# Side-chain swaps in a nanobody against a HicB-like antitoxin

The target was a bacterial HicB-like antitoxin domain-containing protein.

Target sequence: MKIFGYTAVVWKETEGYVSKCPELGVASCGDSFEDAVANLREAVELFLENAKQLNLLEDFEESLITKEKYTAHLEATIP

Starting nanobody, numbered sequentially along the chain: QVQLQESGGGLVQPGGSLRLSCAASGTSSKINVRGWYRQAPGKERELVASIFSFGEVLYAESVEGRFTISRDNVKNTLYLQMNSLKPEDTAMYYCRDFGYDSWGQGTQVTVSS

Co-folded model of the target and the binder:
Amino acid sequence: MKIFGYTAVVWKETEGYVSKCPELGVASCGDSFEDAVANLREAVELFLENAKQLNLLEDFEESLITKEKYTAHLEATIP
Amino acid sequence: QVQLQESGGGLVQPGGSLRLSCAASGTSSKINVRGWYRQAPGKERELVASIFSFGEVLYAESVEGRFTISRDNVKNTLYLQMNSLKPEDTAMYYCRDFGYDSWGQGTQVTVSS
């Protein structure tokens, strides 16, 4: 059994919450923060299961293995 | 619960194209992960392509560049565009909804000269 760590980024939109796993490019959503996270977890697990069945798991493992992961909150100014 | 029905299979020459459709019906409007599987005679059913809720896709290496999975959320229909078909693509093709763990009955694709 392998355990993969990954990141969930969640933000609120008009219709609810959007969640994304930057390492894999997988997104999901939910009616609450908790739902968006839970749904993303299901999507990521299914994504990795599909990738394994397709012999593509190696292509995605590198981004999951690194422990040096950081977040920054930045502002952009548009003229 | 969702019911899935595939269509679009047939007999085609090598190098030809086919477009498979999988219409979904039932009470759900949720956009679940869906995929196409295939099963050739004497072989196990294998995943060919899957599409995730926000449009992320995965393909088997044997079909990448030749097959395109897509869907129309208004019609609740999943598609598989198959180009540059080869005899080894001959199989019964099934669609699957991963959220409901539902399968269609299959559509036969035969590629032969």
């Amino acid at each position: 059994m392998k355990i993969f760590g990954y990141t969930a980024v969640v933000w609120k939109e008009t219709e609810g919450y959007v969640s994304k796993c930057p390492e894999l490019g997988v997104a999901s959503c939910g009616d609450s923060f908790e739902d968006a996270v839970a749904n993303l977890r299901e999507a990521v697990e299914l994504f990795l299961e599909n990738a394994k069945q397709l012999n593509l798991l190696e292509d995605f493992e590198e981004s999951l293995i690194t422990k040096e992961k950081y977040t920054a909150h930045l502002e952009a100014t548009i003229p | 619960q969702v019911q899935l029905q595939e269509s679009g299979g047939g007999l085609v020459q090598p190098g030809g194209s086919l477009r498979l459709s999988c219409a979904a019906s039932g009470t759900s409007s949720k956009i679940n992960v869906r995929g196409w599987y295939r099963q050739a005679p004497g072989k196990e059913r294998e995943l060919v392509a899957s599409i995730f809720s926000f449009g992320e896709v995965l393909y088997a290496e044997s079909v990448e560049g030749r097959f395109t999975i897509s869907r129309d959320n208004v019609k609740n229909t999943l598609y598989l565009q198959m180009n540059s078909l080869k005899p080894e693509d001959t199989a019964m093709y099934y669609c699957r909804d991963f959220g409901y763990d539902s399968w269609g009955q299959g559509t036969q694709v035969t590629v032969s000269s």

All structures and changes in binding were computed, not measured.

## Ser50Val + Phe54Thr + Leu58Ile

In the binder's CDR2, Ser50 hydrogen-bonded to target Asn50, Phe54 lay against target strand residues Ala27, Ser28 and Cys29, and Leu58 contacted target Phe47, Asn50, Ala51 and Phe60. One would have expected this variant to bind far more weakly than the starting design. No reliable pose emerged. Losing a hydroxyl while introducing beta-branched side chains may have spoiled the fit.

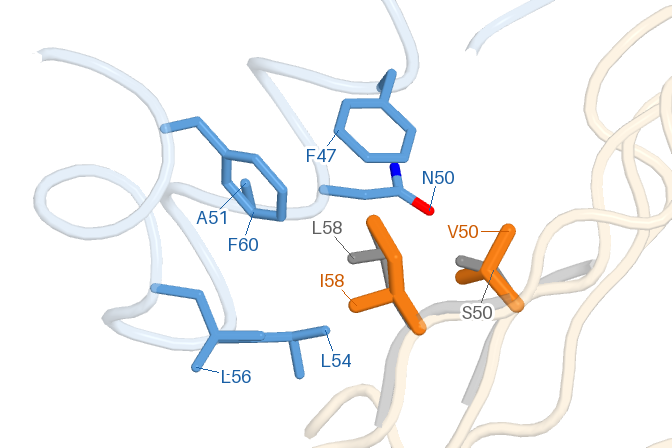
Leu58Ile and Ser50Val overlaid on the earlier pose near target Phe47 and Asn50, with old side chains gray, new ones orange and target residues blue. Throughout, dashed lines are the polar contacts of just the one model drawn; a bond that most other predictions lack is treated as absent in the text.

## Phe52Asp + Phe54Arg + Glu56Gln + Phe98Leu

Binder Phe52 and CDR3's Phe98 shared target Leu46, while Phe54 and Glu56 lined the target strand. This variant was predicted to bind far worse. It could not be placed confidently, plausibly because charges replaced rings on a largely nonpolar surface.

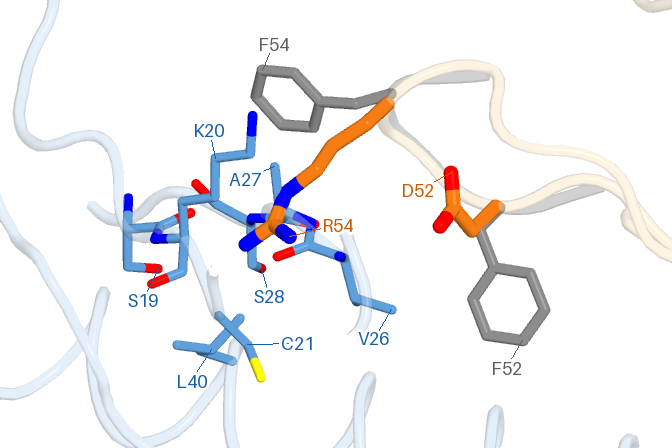
Phe54Arg and Phe52Asp overlaid on the earlier pose near target Val26, Ala27 and Ser28.

## Phe54Gly + Glu56Gln

Binder Phe54 covered target Ala27 to Cys29, and Glu56 touched target Val26 and hydrogen-bonded to the Ala27 backbone. The short version: better predicted binding, and a new running best. Gly54 only grazed the strand, and Gln56 met target Phe47. Binder Ser53 now bonded to that backbone, and Ile31 reached target Asn39 and Glu42. Removing the ring may have let the loops settle.

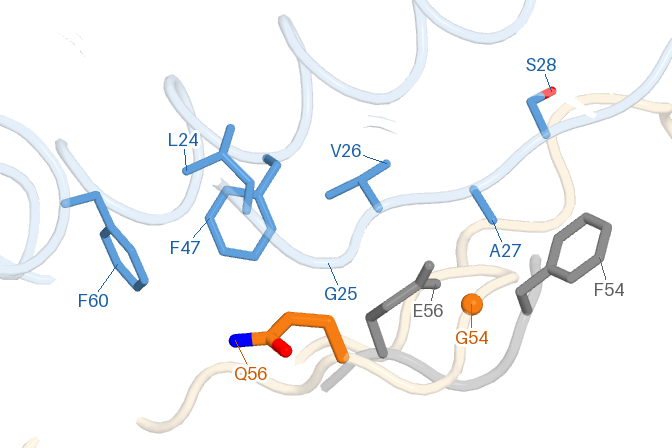
Glu56Gln and Phe54Gly beside target Val26, Ala27 and Phe47.

## Lys30Asn + Ile31Thr + Leu58Asn

In CDR1, Lys30 formed a salt bridge with target Asp31, and Ile31 touched target Asn39 and Glu42. Binder Leu58 sat against target Phe47 and Phe60. These swaps yielded a far looser predicted binder, with no dependable pose. A polar amide probably suited that aromatic patch poorly.

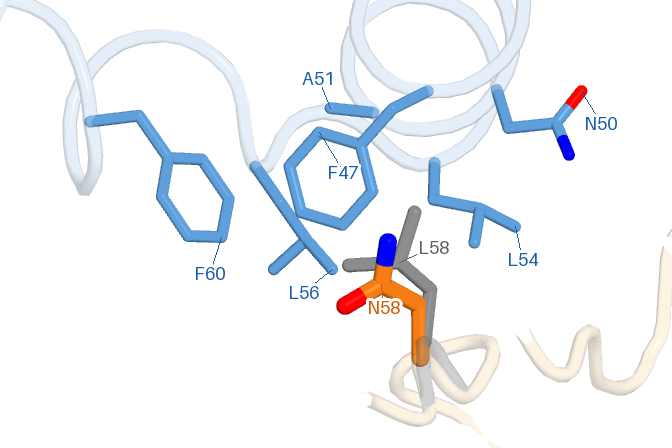
Leu58Asn overlaid on the earlier pose near target Phe47 and Phe60.

## Lys30His + Gly54Met + Tyr59Leu

Binder Lys30 paired with target Asp31, Gly54 skimmed the strand, and Tyr59 brushed target Leu54 and Leu56. Weaker binding than the running best was expected. His30 hydrogen-bonded to target Glu42, Met54 touched target Ala27, and Leu59 remained peripheral. The salt bridge disappeared, as did binder Ile31's contact with target Asn39, and the new contacts apparently did not compensate.

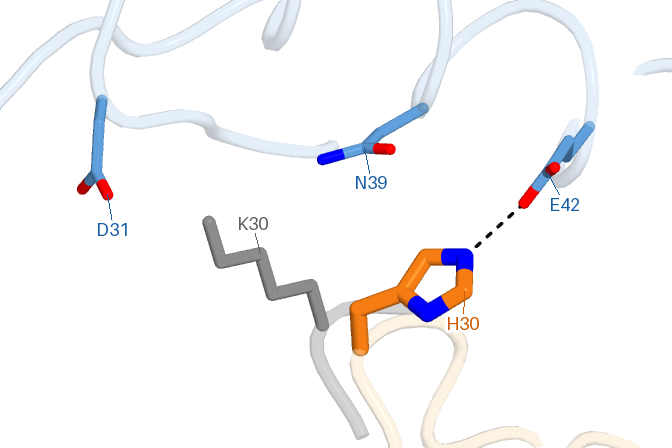
Lys30His among target Asp31, Asn39 and Glu42.

## Ile31Asp + Gln56Glu + Leu58Ile + Phe98Leu

Binder Ile31 rested on target Glu42, Gln56 and Leu58 on target Phe47, and Phe98 on target Leu46 and Asn50. The variant was modelled as binding far worse, and its placement was uncertain. Aspartate may have repelled target Glu42, while the swaps at 58 and 98 reshaped hydrophobic contacts.

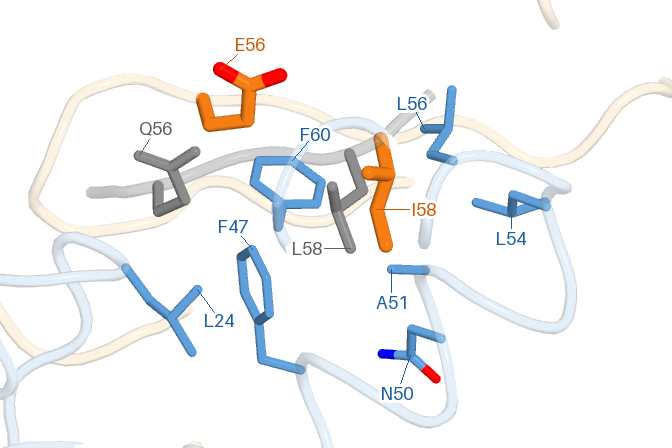
Leu58Ile and Gln56Glu near target Leu24, Phe47 and Phe60.

## Ser28Pro + Ile31Val + Ser53Lys + Gln56Glu

Binder Ser28 had no lasting contact, Ile31 touched target Asn39 and Glu42, Ser53 bonded to target Ala27, and Gln56 met target Phe47. In short: about the same predicted binding, so the running best stayed. Pro28 remained clear, and Val31 contacted target Glu42, Ala43 and Leu46. Lys53 lost the backbone bond to Ala27 but Glu56 made one, perhaps an even exchange.

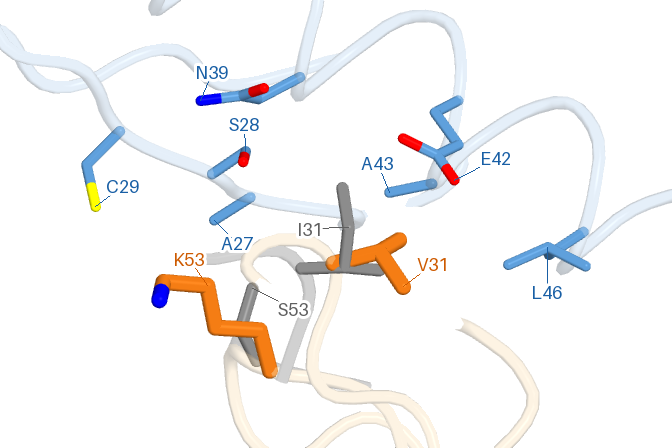
Ile31Val and Ser53Lys near target Ala27, Glu42 and Leu46.

## Ile31Tyr + Phe52Val

Binder Ile31 adjoined target Asn39 and Glu42, and Phe52 spanned target Leu46, Phe47 and Asn50. The pair gave a much looser binder in the model, without a trustworthy pose. Valine probably covered too little of the helix, or tyrosine crowded its site.

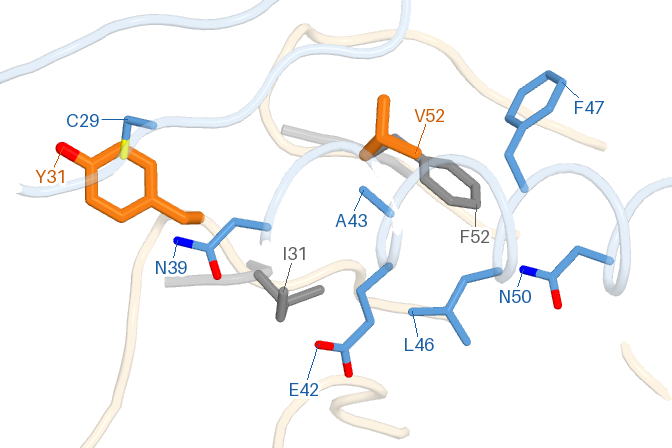
Ile31Tyr and Phe52Val overlaid on the earlier pose near target Glu42, Leu46 and Phe47.

## Ser53Thr + Leu58Phe

Binder Ser53 bonded to the target's Ala27 backbone, and Leu58 nestled among target Phe47, Asn50, Ala51 and Phe60. One would have expected far weaker binding. No pose was convincing. Threonine kept the hydroxyl, so the bulkier ring at 58 seemed the likelier cause.

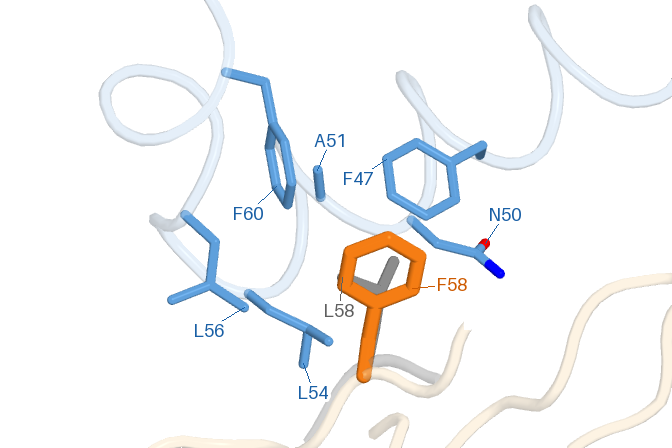
Leu58Phe overlaid on the earlier pose near target Phe47, Ala51 and Phe60.

## Lys30Asn + Gly54Tyr + Leu58Trp + Phe98Trp

Binder Lys30 paired with target Asp31, Gly54 skirted the strand, and Leu58 and Phe98 both touched target Asn50. This variant was computed to bind much worse. It docked differently, with Asn30 at target Ala27, Tyr54 at target Pro22 and Leu24, and Trp98 on target Leu46, Phe47 and Asn50. Trp58 left its patch for target Leu54, suggesting that the original arrangement could not accommodate the added bulk.

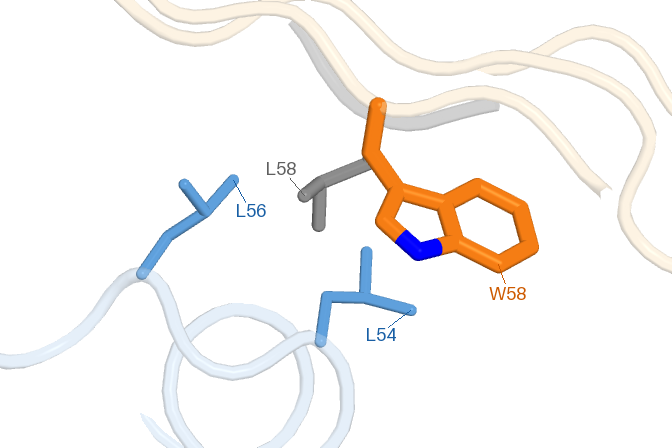
Leu58Trp near target Leu54 and Leu56, with the old binder overlaid on the new pose.

## Phe52Glu + Ser53Leu + Tyr59Val + Phe98Tyr

Binder Phe52 and Phe98 shared target Leu46 and Asn50, Ser53 bonded to target Ala27, and Tyr59 was peripheral. The short version: far worse predicted binding. The pose shifted, Glu52, Leu53 and Val59 made only glancing contact, and binder Val33 lost target Leu46. Tyr98 hydrogen-bonded to target Asn50, apparently too little to offset the lost packing.

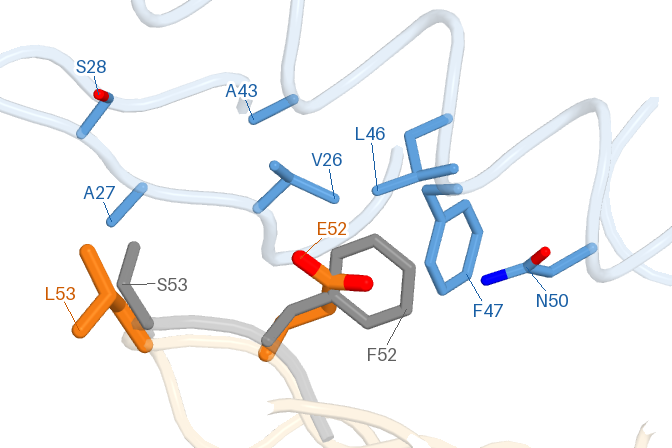
Phe52Glu and Ser53Leu near target Val26, Ala27 and Phe47.

## Ile31Val + Phe52Tyr + Gly99Ser

Binder Ile31 touched target Asn39 and Glu42, Phe52 covered target Leu46, Phe47 and Asn50, and Gly99 had no stable contact. These swaps yielded a tighter predicted binder, which became the running best. Val31 added target Ala43, and Ser99 grazed target Glu42. Tyr52 hydrogen-bonded to target Asn50 while keeping ring contacts, a plausible source of the gain. Binder Ser50 and Ser53 lost their side-chain hydrogen bonds, but Gln56 gained one to the target's Leu24 backbone.

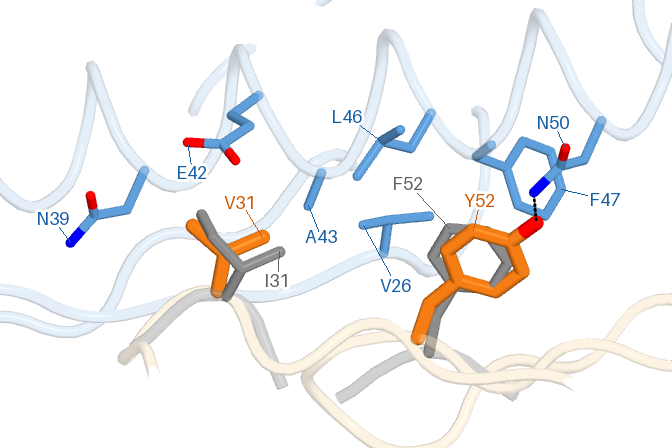
Phe52Tyr and Ile31Val near target Ala43, Phe47 and Asn50.

## Ser53Gly + Leu58Tyr + Phe98Arg

Binder Ser53 bonded to target Ala27 backbone to backbone, Leu58 occupied the target's Phe47 and Phe60 patch, and Phe98 lay on target Leu46 and Asn50. Far weaker binding was expected, and no pose was credible. Glycine could still make a backbone bond, so suspicion fell on bulk at 58 and charge at 98.

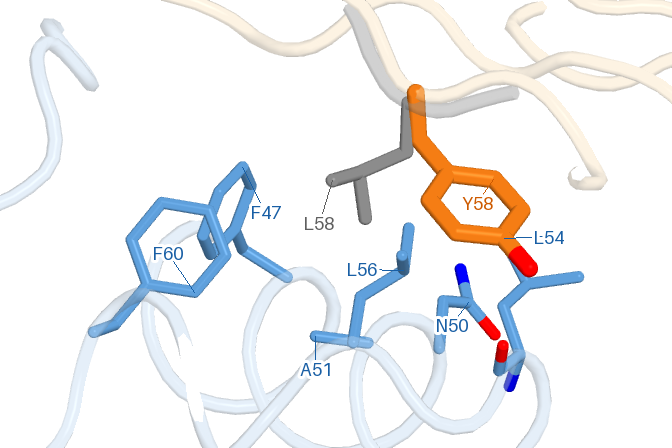
Leu58Tyr overlaid on the earlier pose near target Phe47 and Phe60.

## Lys30Ser + Ser53Gly + Ser99Asn + Tyr100Arg

Binder Lys30 paired with target Asp31, Ser53 held the backbone bond, Ser99 brushed target Glu42, and Tyr100 had no persistent contact. The variant was predicted to bind better and was carried forward. Gly53 kept the bond, Asn99 made only light contact, and Ser30 and Arg100 made none that lasted. Binder Val31 moved from the helix to target Ser28 and Cys29, and Tyr52 reached target Val26. A closer fit to the strand may have outweighed losing the salt bridge.

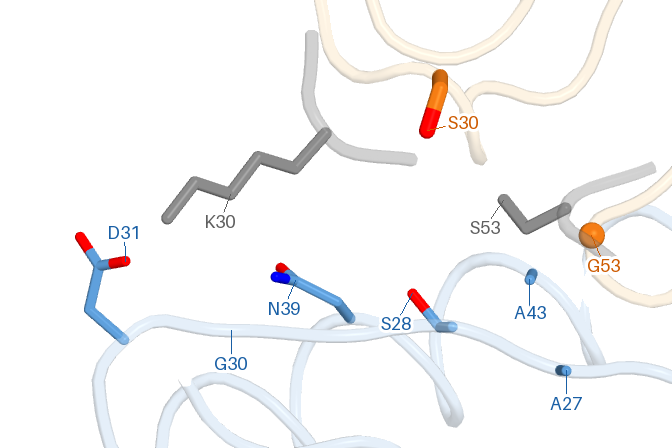
Ser53Gly and Lys30Ser near target Ala27, Ser28 and Asp31.

## Tyr52Phe + Gly53Glu + Gly54Phe + Gln56Glu

Binder Tyr52, Gly53 and Gln56 hydrogen-bonded to target Asn50, Ala27 and Leu24, respectively, while Gly54 skimmed the strand. In brief: much worse modelled binding. Those bonds all vanished. Phe54 covered target Ala27 to Cys29 and binder Val31 returned to the helix, suggesting that the larger residues displaced the loops.

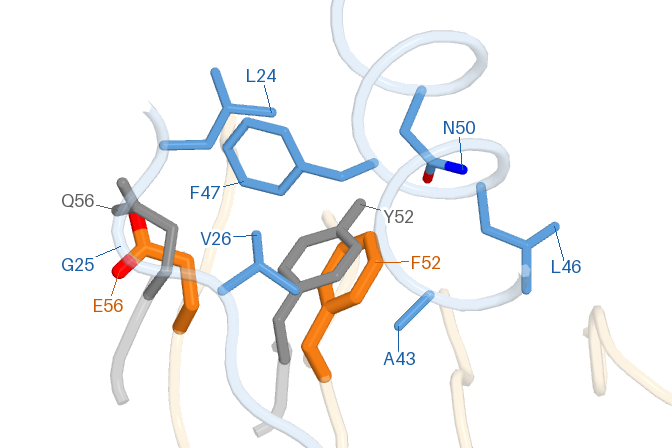
Tyr52Phe and Gln56Glu near target Leu24, Phe47 and Asn50.

## Ser29Thr + Val31Gly + Tyr52Ile + Gly53Ser

Binder Ser29 grazed target Cys29, Val31 rested on target Ser28 and Cys29, Tyr52 bonded to target Asn50, and Gly53 to target Ala27. These swaps produced a far looser predicted binder. Thr29 lost contact and Gly31 kept little, while Ile52 touched target Val26, Ala43 and Phe47. Binder Ser50 and Ser53 supplied hydrogen bonds, but these apparently could not replace the valine and the phenol ring.

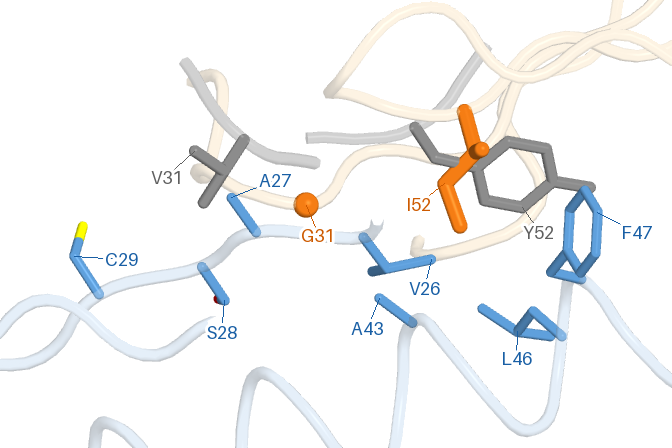
Tyr52Ile and Val31Gly near target Val26, Ser28 and Phe47.

## What the predictions favored

The best design carried Lys30Ser + Ile31Val + Phe52Tyr + Ser53Gly + Phe54Gly + Glu56Gln + Gly99Asn + Tyr100Arg. It had a confidently modelled interface and far better predicted binding than the start.

Final sequence: QVQLQESGGGLVQPGGSLRLSCAASGTSSSVNVRGWYRQAPGKERELVASIYGGGQVLYAESVEGRFTISRDNVKNTLYLQMNSLKPEDTAMYYCRDFNRDSWGQGTQVTVSS

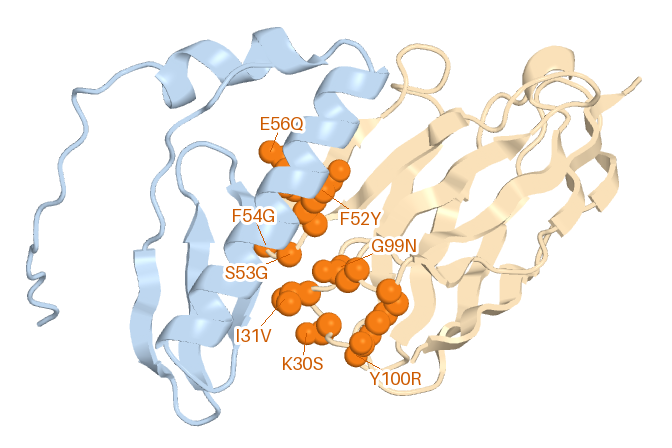
The final complex, with the target pale blue, the binder pale orange and side chains differing from the start as orange spheres.

The predictions favored hydrophobic cover for the target helix around Leu46, Phe47 and Asn50, supplied by binder Val33, framework Leu47, Tyr52, Leu58 and Phe98. Every variant replacing Leu58 or Phe98 fared far worse, though neither was changed alone. Position 52 suited an aromatic ring, preferably tyrosine, which could also hydrogen-bond to target Asn50.

Along the target strand, the models favored a compact valine at binder position 31, glycines at 53 and 54, and glutamine at 56, with hydrogen bonds to the backbone of target Ala27 and Leu24. The salt bridge to target Asp31 appeared dispensable. The features to avoid were acidic or aliphatic residues at 52, renewed bulk at 54, and any reshaping of 58 or 98, with the caveat that these were all inferred from combined swaps.